Student: How does a binder grip helices whose hydrophobic side chains lie among positively charged arginines and lysines? That is the problem posed by small ribosomal subunit protein bS20 from Acidithiobacillus ferrooxidans.

The target: MANTAQARKRVLQNEKRRLHNASLRSRLRTYVKGVLKAVHVGDQEQARSALRAAESVIDKTVGKGVAHRNMAARTKSRLSARVKAMGNAAQ

The starting nanobody: QVQLVESGGGLVQAGGSLRLSCAASGFTVSNYDIGWYRQAPGKQRELVAAIYSSGSADYGDSVKGRFTISRGNAKNTVYLQMNSLSVEDTAVYYCARGFFMRLDDEFIAVNDYWGQGTQVTVSS

The two are predicted to dock like this:
């Protein structure tokens, strides 16, 4: 096991990772909320643009190991369905 | 004009059950997402259950398995059945209309209309 200097280094590394992961999750929440806001306003072009941006952030978050692949697929599917439904509701 | 009116709150003993109602007017509940929030004294308001326009539902971890959200389309009303209540469930419960999504261990929400709230008090 590590000595005291190595234990201190591990604590600092774990804290840095925790802060980075929290930042990525916060960004994910912001982009997901952005899609929901665009859907609420009823602006389909804004919603499509927001969806593309959110999908990119979701994929990045999975690629960095912060989010599970199954959650990402479910989230993208649900967001896409909401944006698609805007066009159908307008009909 | 859009309105949401909660009812069914009250005093209940721990281990007991209550059923809350959210009567909607000015819109059709099945066309929107409806959520139940609660706010305990000194705490932030939290979303505990959501029913989506599709009819599917999601729950906060603290209430999963004990609370059930449902919709009565004939009465344009959303319900929250609360079982196995404890003192920790004491709060003002609000229904809200909006757009909701469960993201991993939390909800993301955009809300446009709120009810006035109904008090639920669980005694030990």
């Amino acid at each position: 096991m590590a000595n005291t200097a190595q234990a201190r280094k591990r604590v600092l590394q774990n804290e840095k990772r925790r802060l980075h992961n929290a930042s990525l999750r916060s960004r994910l929440r912001t982009y997901v909320k952005g899609v929901l806001k665009a859907v609420h306003v009823g602006d389909q072009e804004q919603a499509r643009s927001a969806l593309r941006a959110a999908e990119s952030v979701i994929d990045k978050t999975v690629g960095k190991g912060v989010a599970h692949r199954n959650m990402a697929a479910r989230t993208k599917s649900r967001l896409s369905a909401r944006v698609k439904a805007m066009g159908n509701a307008a009909q | 004009q859009v309105q949401l009116v909660e009812s069914g709150g009250g005093l209940v003993q721990a281990g007991g059950s209550l059923r809350l109602s959210c009567a909607a007017s000015g819109f059709t509940v099945s066309n929107y997402d409806i959520g139940w929030y609660r706010q305990a004294p000194g705490k932030q308001r939290e979303l505990v259950a959501a029913i989506y326009s599709s009819g599917s539902a999601d729950y906060g971890d603290s209430v999963k398995g004990r609370f059930t959200i449902s919709r009565g389309n004939a009465k344009n009303t959303v319900y929250l059945q609360m079982n196995s209540l404890s003192v920790e469930d004491t709060a003002v419960y609000y229904c809200a209309r909006g757009f909701f999504m469960r993201l991993d261990d939390e909800f993301i929400a955009v809300n446009d209309y709120w009810g006035q709230g109904t008090q639920v008090t669980v005694s030990s």

Tutor: It must cover greasy surface while accommodating those charges. All structures and binding outcomes here are computed, not measured. Edits are always in the nanobody, and numbering runs sequentially along each chain. The starting design is the current lead.

Student: What does Phe99→Asp do in the CDR3 loop?

Tutor: The predicted effect is strongly positive, making this the current lead. Phenylalanine rests against target Leu36, Val39 and His40. Aspartate hydrogen-bonds to His40 and forms a salt bridge with target Arg82, while binder Met101 gains contact with Leu36 and Arg82. Both polar pairing and neighboring packing may contribute.

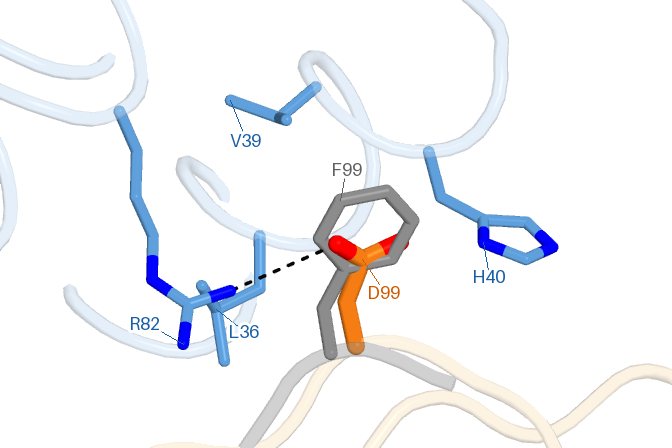
Phe99→Asp, old side chain gray and new orange, with target Leu36, Val39, His40 and Arg82 in blue. Throughout, dashed lines are the polar contacts of just the one model drawn; only those that persist from model to model count as bonds in the text.

Student: And Arg102→Lys, in the same loop?

Tutor: It scores level with the current lead and is not kept. Arginine grazes target Arg78, and lysine, also positive, only brushes Arg74 and Arg78.

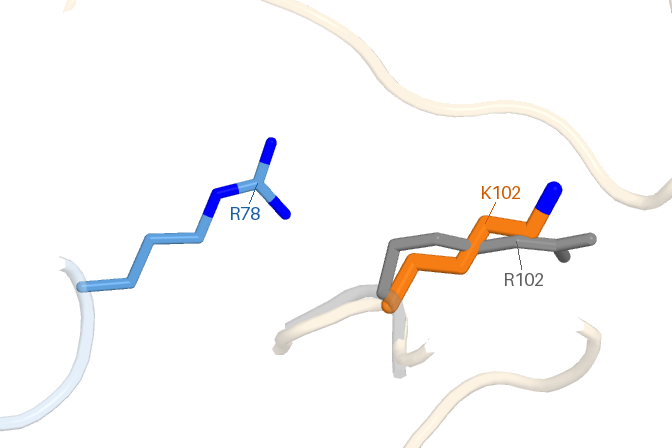
Arg102→Lys beside target Arg78.

Student: What about Ile108→Val, further along CDR3?

Tutor: The predicted effect is neutral, so the current lead stands. Though one carbon smaller, valine still meets target Arg29, Val32, Lys33 and Leu36.

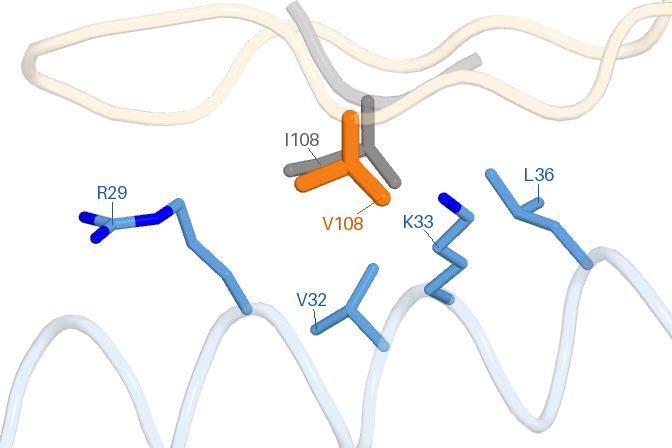
Ile108→Val with target Arg29, Val32, Lys33 and Leu36.

Student: Suppose a round combines Phe100→Tyr, Arg102→Lys and Ile108→Val.

Tutor: That is computed to be favorable, and all three enter the current lead. Position 100 keeps its backbone hydrogen bond to target Arg82, and the other two behave as they do singly. Binder Tyr52 now lies against target Arg78 and hydrogen-bonds to it, while binder Leu103 reaches target Val32. The benefit may be indirect, and no single edit can take credit.

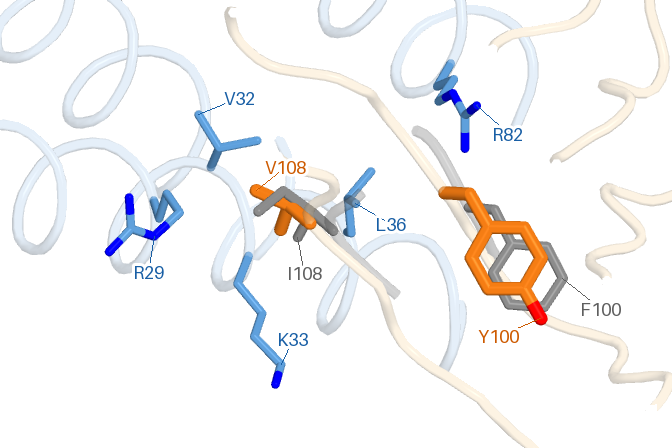
Ile108→Val and Phe100→Tyr with target Arg29, Val32, Lys33, Leu36 and Arg82.

Student: How about Asp58→Gly in CDR2, with Tyr100→Phe and Val110→Ile in CDR3?

Tutor: This scores below the current lead. Positions 100 and 110 keep their partners, but glycine gives up salt bridges to target Arg74 and Arg78, and binder Tyr52 leaves Arg78. Lost charge pairing is a plausible cause, though this round cannot isolate it.

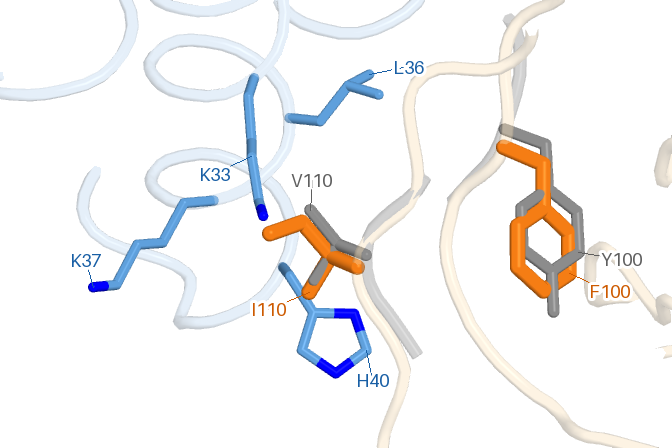
Val110→Ile and Tyr100→Phe with target Lys33, Leu36, Lys37 and His40.

Student: What happens with Asp99→Tyr?

Tutor: It is about as likely to bind, by the model, and aspartate stays. Tyrosine trades the polar bonds to target His40 and Arg82 for packing against Leu36, Val39 and His40. Charge is evidently not essential here. Phenylalanine touches the same residues in the starting design, so contacts alone don't explain why tyrosine is tolerated.

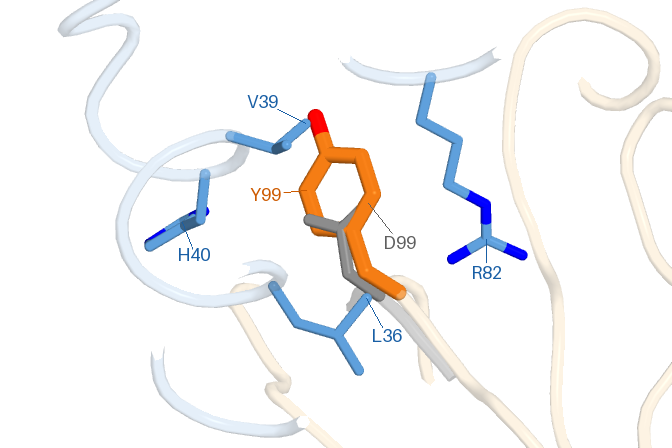
Asp99→Tyr with target Leu36, Val39, His40 and Arg82.

Student: And Asp58→Leu?

Tutor: The predicted effect is strongly negative. Both salt bridges, to target Arg74 and Arg78, disappear, and leucine finds no lasting partner. Together with the glycine variant, this suggests that those arginines need a carboxylate opposite them.

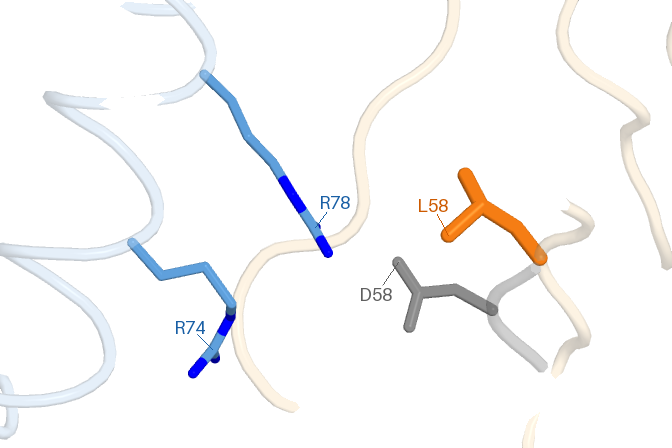
Asp58→Leu with target Arg74 and Arg78.

Student: What of Tyr100→Lys, Asp104→Tyr and Asp112→Gly, all in CDR3?

Tutor: That variant is far less likely to bind, by the model. The original residues contact target Arg82, Met71 and His40, respectively, but the variant cannot be placed reliably, so its contacts are unknown. Adding a positive charge and removing two acids may suit this basic surface poorly.

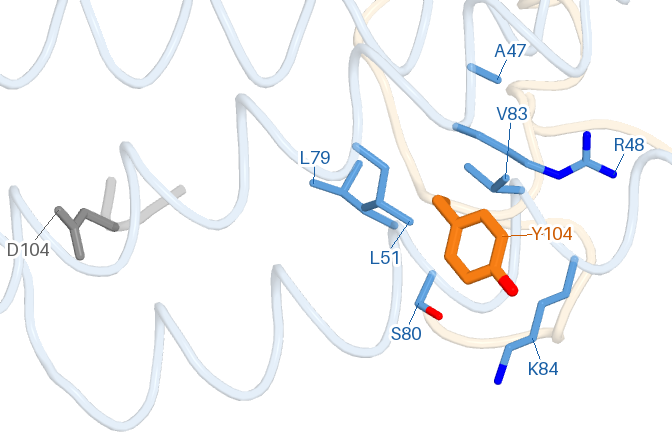
Asp104→Tyr, overlaid on the earlier design's pose, with target residues including Arg48, Leu51, Leu79 and Val83.

Student: How does Val110→Ala fare?

Tutor: It is computed to be unfavorable. Valine touches target Lys33, Leu36, Lys37 and His40, whereas alanine reaches only Leu36 and Lys37. Lysine's hydrocarbon stem offers packing surface too, and alanine is probably too short to cover this patch.

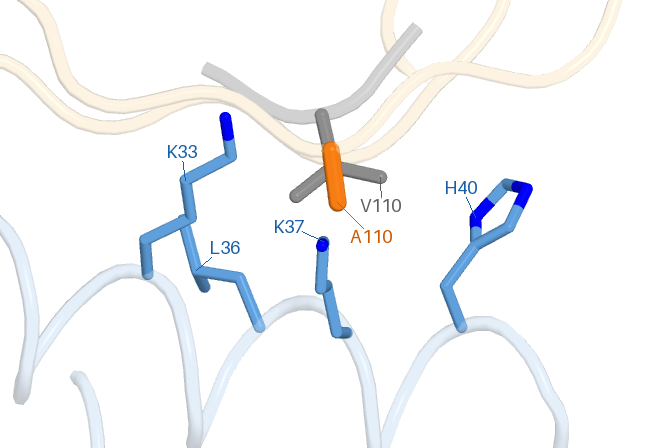
Val110→Ala with target Lys33, Leu36, Lys37 and His40.

Student: And Lys102→Trp?

Tutor: It scores far below the current lead. Lysine only skims target Arg74 and Arg78, yet tryptophan leaves no trustworthy binding arrangement. The bulky ring might disturb the loop, but there are no contacts to confirm that.

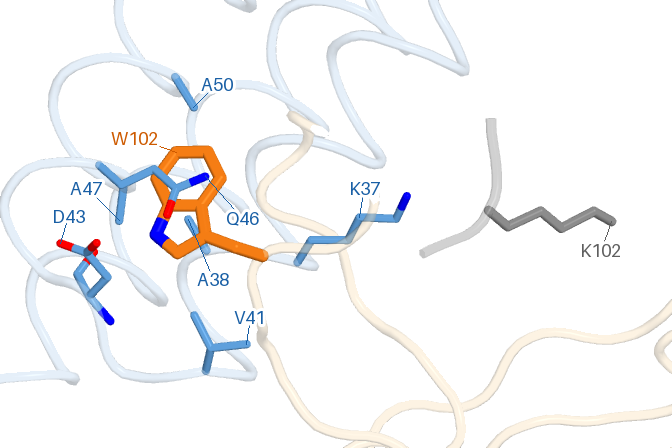
Lys102→Trp, overlaid on the earlier design's pose, with target residues including Lys37, Val41, Asp43 and Gln46.

Student: What does Tyr52→Glu do in CDR2?

Tutor: Its predicted effect is negative. Glutamate replaces tyrosine's packing and hydrogen bond at target Arg78 with salt bridges to Arg78 and Arg82, but binder Asp99 loses its own bridge to Arg82. The acids may compete, so a new salt bridge need not be a net gain.

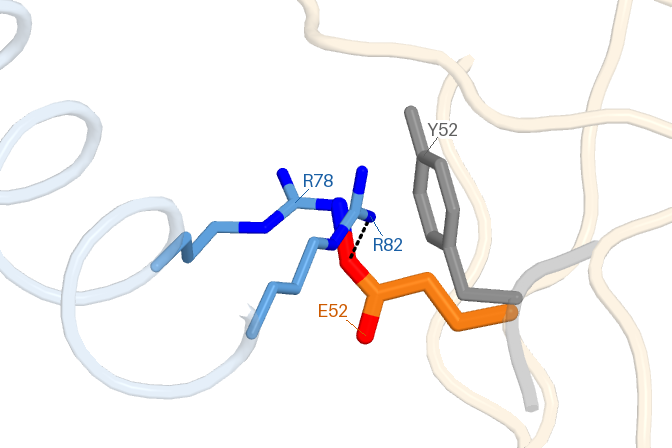
Tyr52→Glu with target Arg78 and Arg82.

Student: Take Tyr52→Phe, Asp104→Gly and Val108→Tyr together.

Tutor: The set is computed to be highly unfavorable. Positions 52 and 104 let go of target Arg78 and Met71, and binder Tyr108 keeps target Arg29 and Val32 but loses Lys33 and Leu36. Binder Asp58 also loses both salt bridges. The blame cannot be divided among the edits.

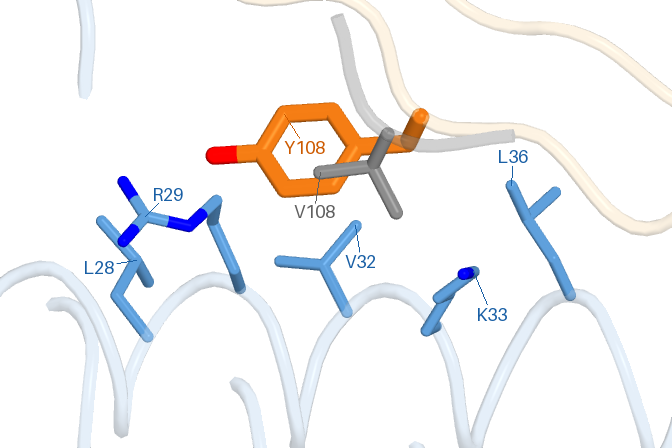
Val108→Tyr with target Leu28, Arg29, Val32, Lys33 and Leu36.

Student: What about Tyr100→Ala?

Tutor: By the model, it is much less likely to bind. The backbone hydrogen bond to target Arg82 vanishes, leaving only a glancing touch on Leu36, and binder Asp58 loses target Arg74. Since phenylalanine and tyrosine both support that backbone bond, an aromatic ring may hold the loop in shape.

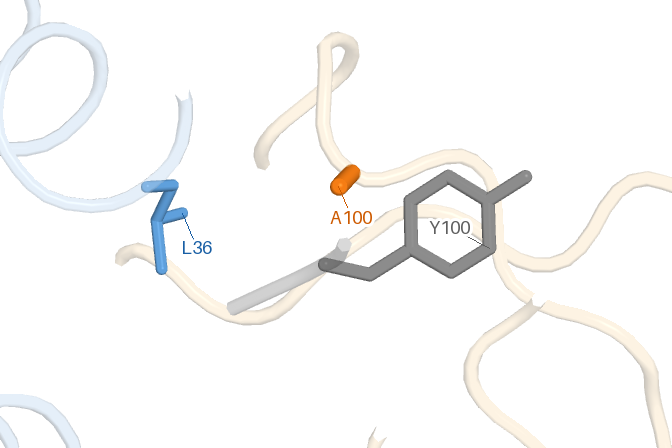
Tyr100→Ala beside target Leu36.

Student: And a round with Tyr52→Glu, Ala57→Pro and Met101→Ile?

Tutor: It scores below the current lead. Glutamate bridges to target Arg78 in place of tyrosine's hydrogen bond, and CDR2 position 57 has no stable contact either way. Branched isoleucine gains target Val32 but loses Thr75 and Arg82, which flexible methionine reaches. Tyr52→Glu is unfavorable alone, so the others' roles remain uncertain.

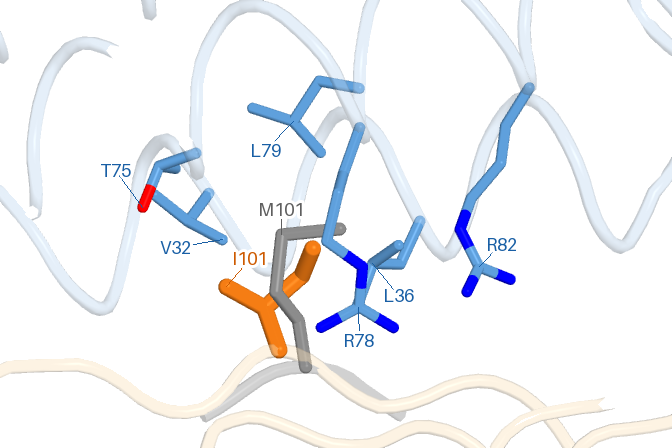
Met101→Ile with target Val32, Leu36, Thr75, Arg78, Leu79 and Arg82.

Student: What follows from Asp112→Gln?

Tutor: The predicted effect is negative. Glutamine still rests against target His40 but loses the hydrogen bond, suggesting that the shorter, charged aspartate pairs better with the histidine.

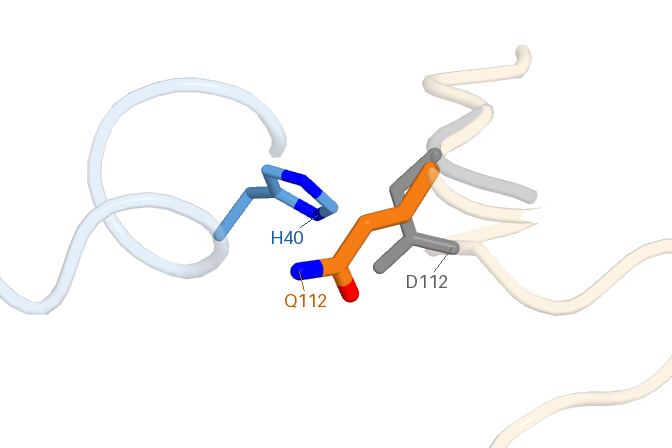
Asp112→Gln beside target His40.

Student: How about Asp99→Asn, Val108→Ile and Asp112→Ser?

Tutor: Together they are computed to be unfavorable. Asparagine touches target Leu36 instead of bonding to His40 and Arg82. Isoleucine keeps valine's partners, and serine retains a hydrogen bond to target His40. Losing two negative charges may matter, as may binder Tyr52's departure from target Arg78.

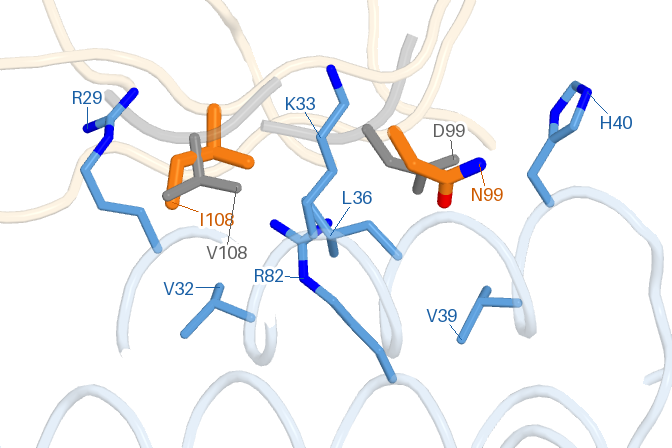
Val108→Ile and Asp99→Asn with target residues including Val32, Leu36, His40 and Arg82.

Student: And Lys102→Gln, Leu103→Trp and Ala109→Asp, within CDR3?

Tutor: That scores far below the current lead. Tryptophan keeps target Leu28, Met71 and Thr75 but loses leucine's contacts with Arg29 and Val32. Positions 102 and 109 remain peripheral, near target Arg78 and Lys33. A poorly fitting ring is one possible cause, not separated from the other edits.

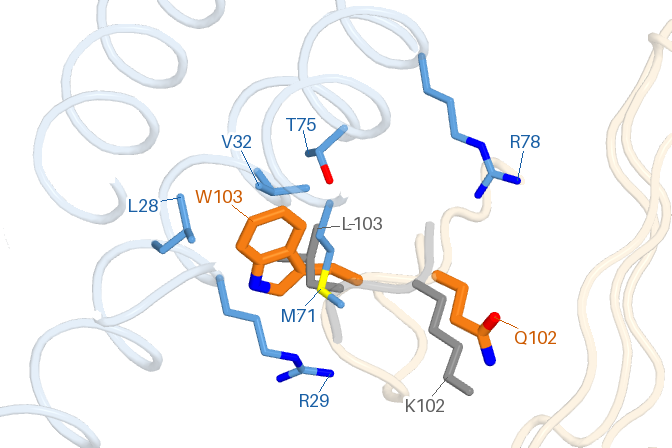
Leu103→Trp and Lys102→Gln with target Leu28, Arg29, Val32, Met71, Thr75 and Arg78.

Student: Which design comes out best overall?

Tutor: The one from round four, carrying Phe99→Asp, Phe100→Tyr, Arg102→Lys and Ile108→Val. It scores far above the start, with moderate confidence in its predicted interface.

Its sequence: QVQLVESGGGLVQAGGSLRLSCAASGFTVSNYDIGWYRQAPGKQRELVAAIYSSGSADYGDSVKGRFTISRGNAKNTVYLQMNSLSVEDTAVYYCARGDYMKLDDEFVAVNDYWGQGTQVTVSS

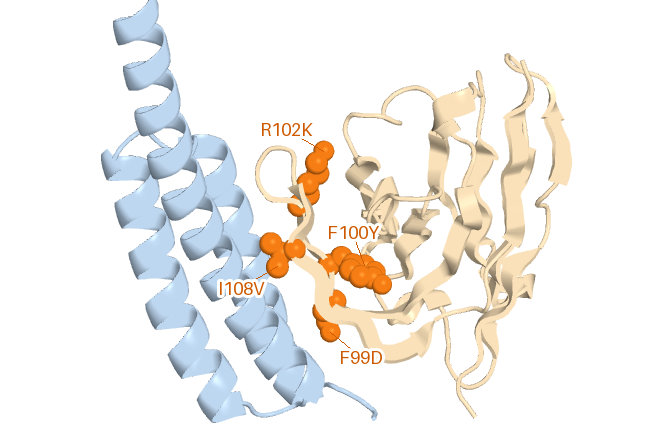
The final complex, with the target pale blue, the binder pale orange and side chains that differ from the start as orange spheres.

Student: So what does this target want from a binder?

Tutor: The predictions favor hydrophobic packing bordered by well-placed acids. Binder Met101, Leu103, Val108 and Val110 cover the helices with medium-sized nonpolar side chains, and isoleucine also serves at 108. Binder Asp58 pairs with target Arg74 and Arg78, binder Tyr52 with target Arg78, and binder Asp112 with target His40. Binder Asp33 and Glu106 bridge to target Arg82 and Arg29, though no edit tests them.

Within CDR3, the predictions favor aspartate or tyrosine at 99 and an aromatic ring at 100. They argue against removing the acid at 58 or 112, adding one at 52, shrinking 100 or 110 to alanine, or putting tryptophan at 102. Large rings at 103 and 108 are also suspect, but that evidence comes only from combined edits.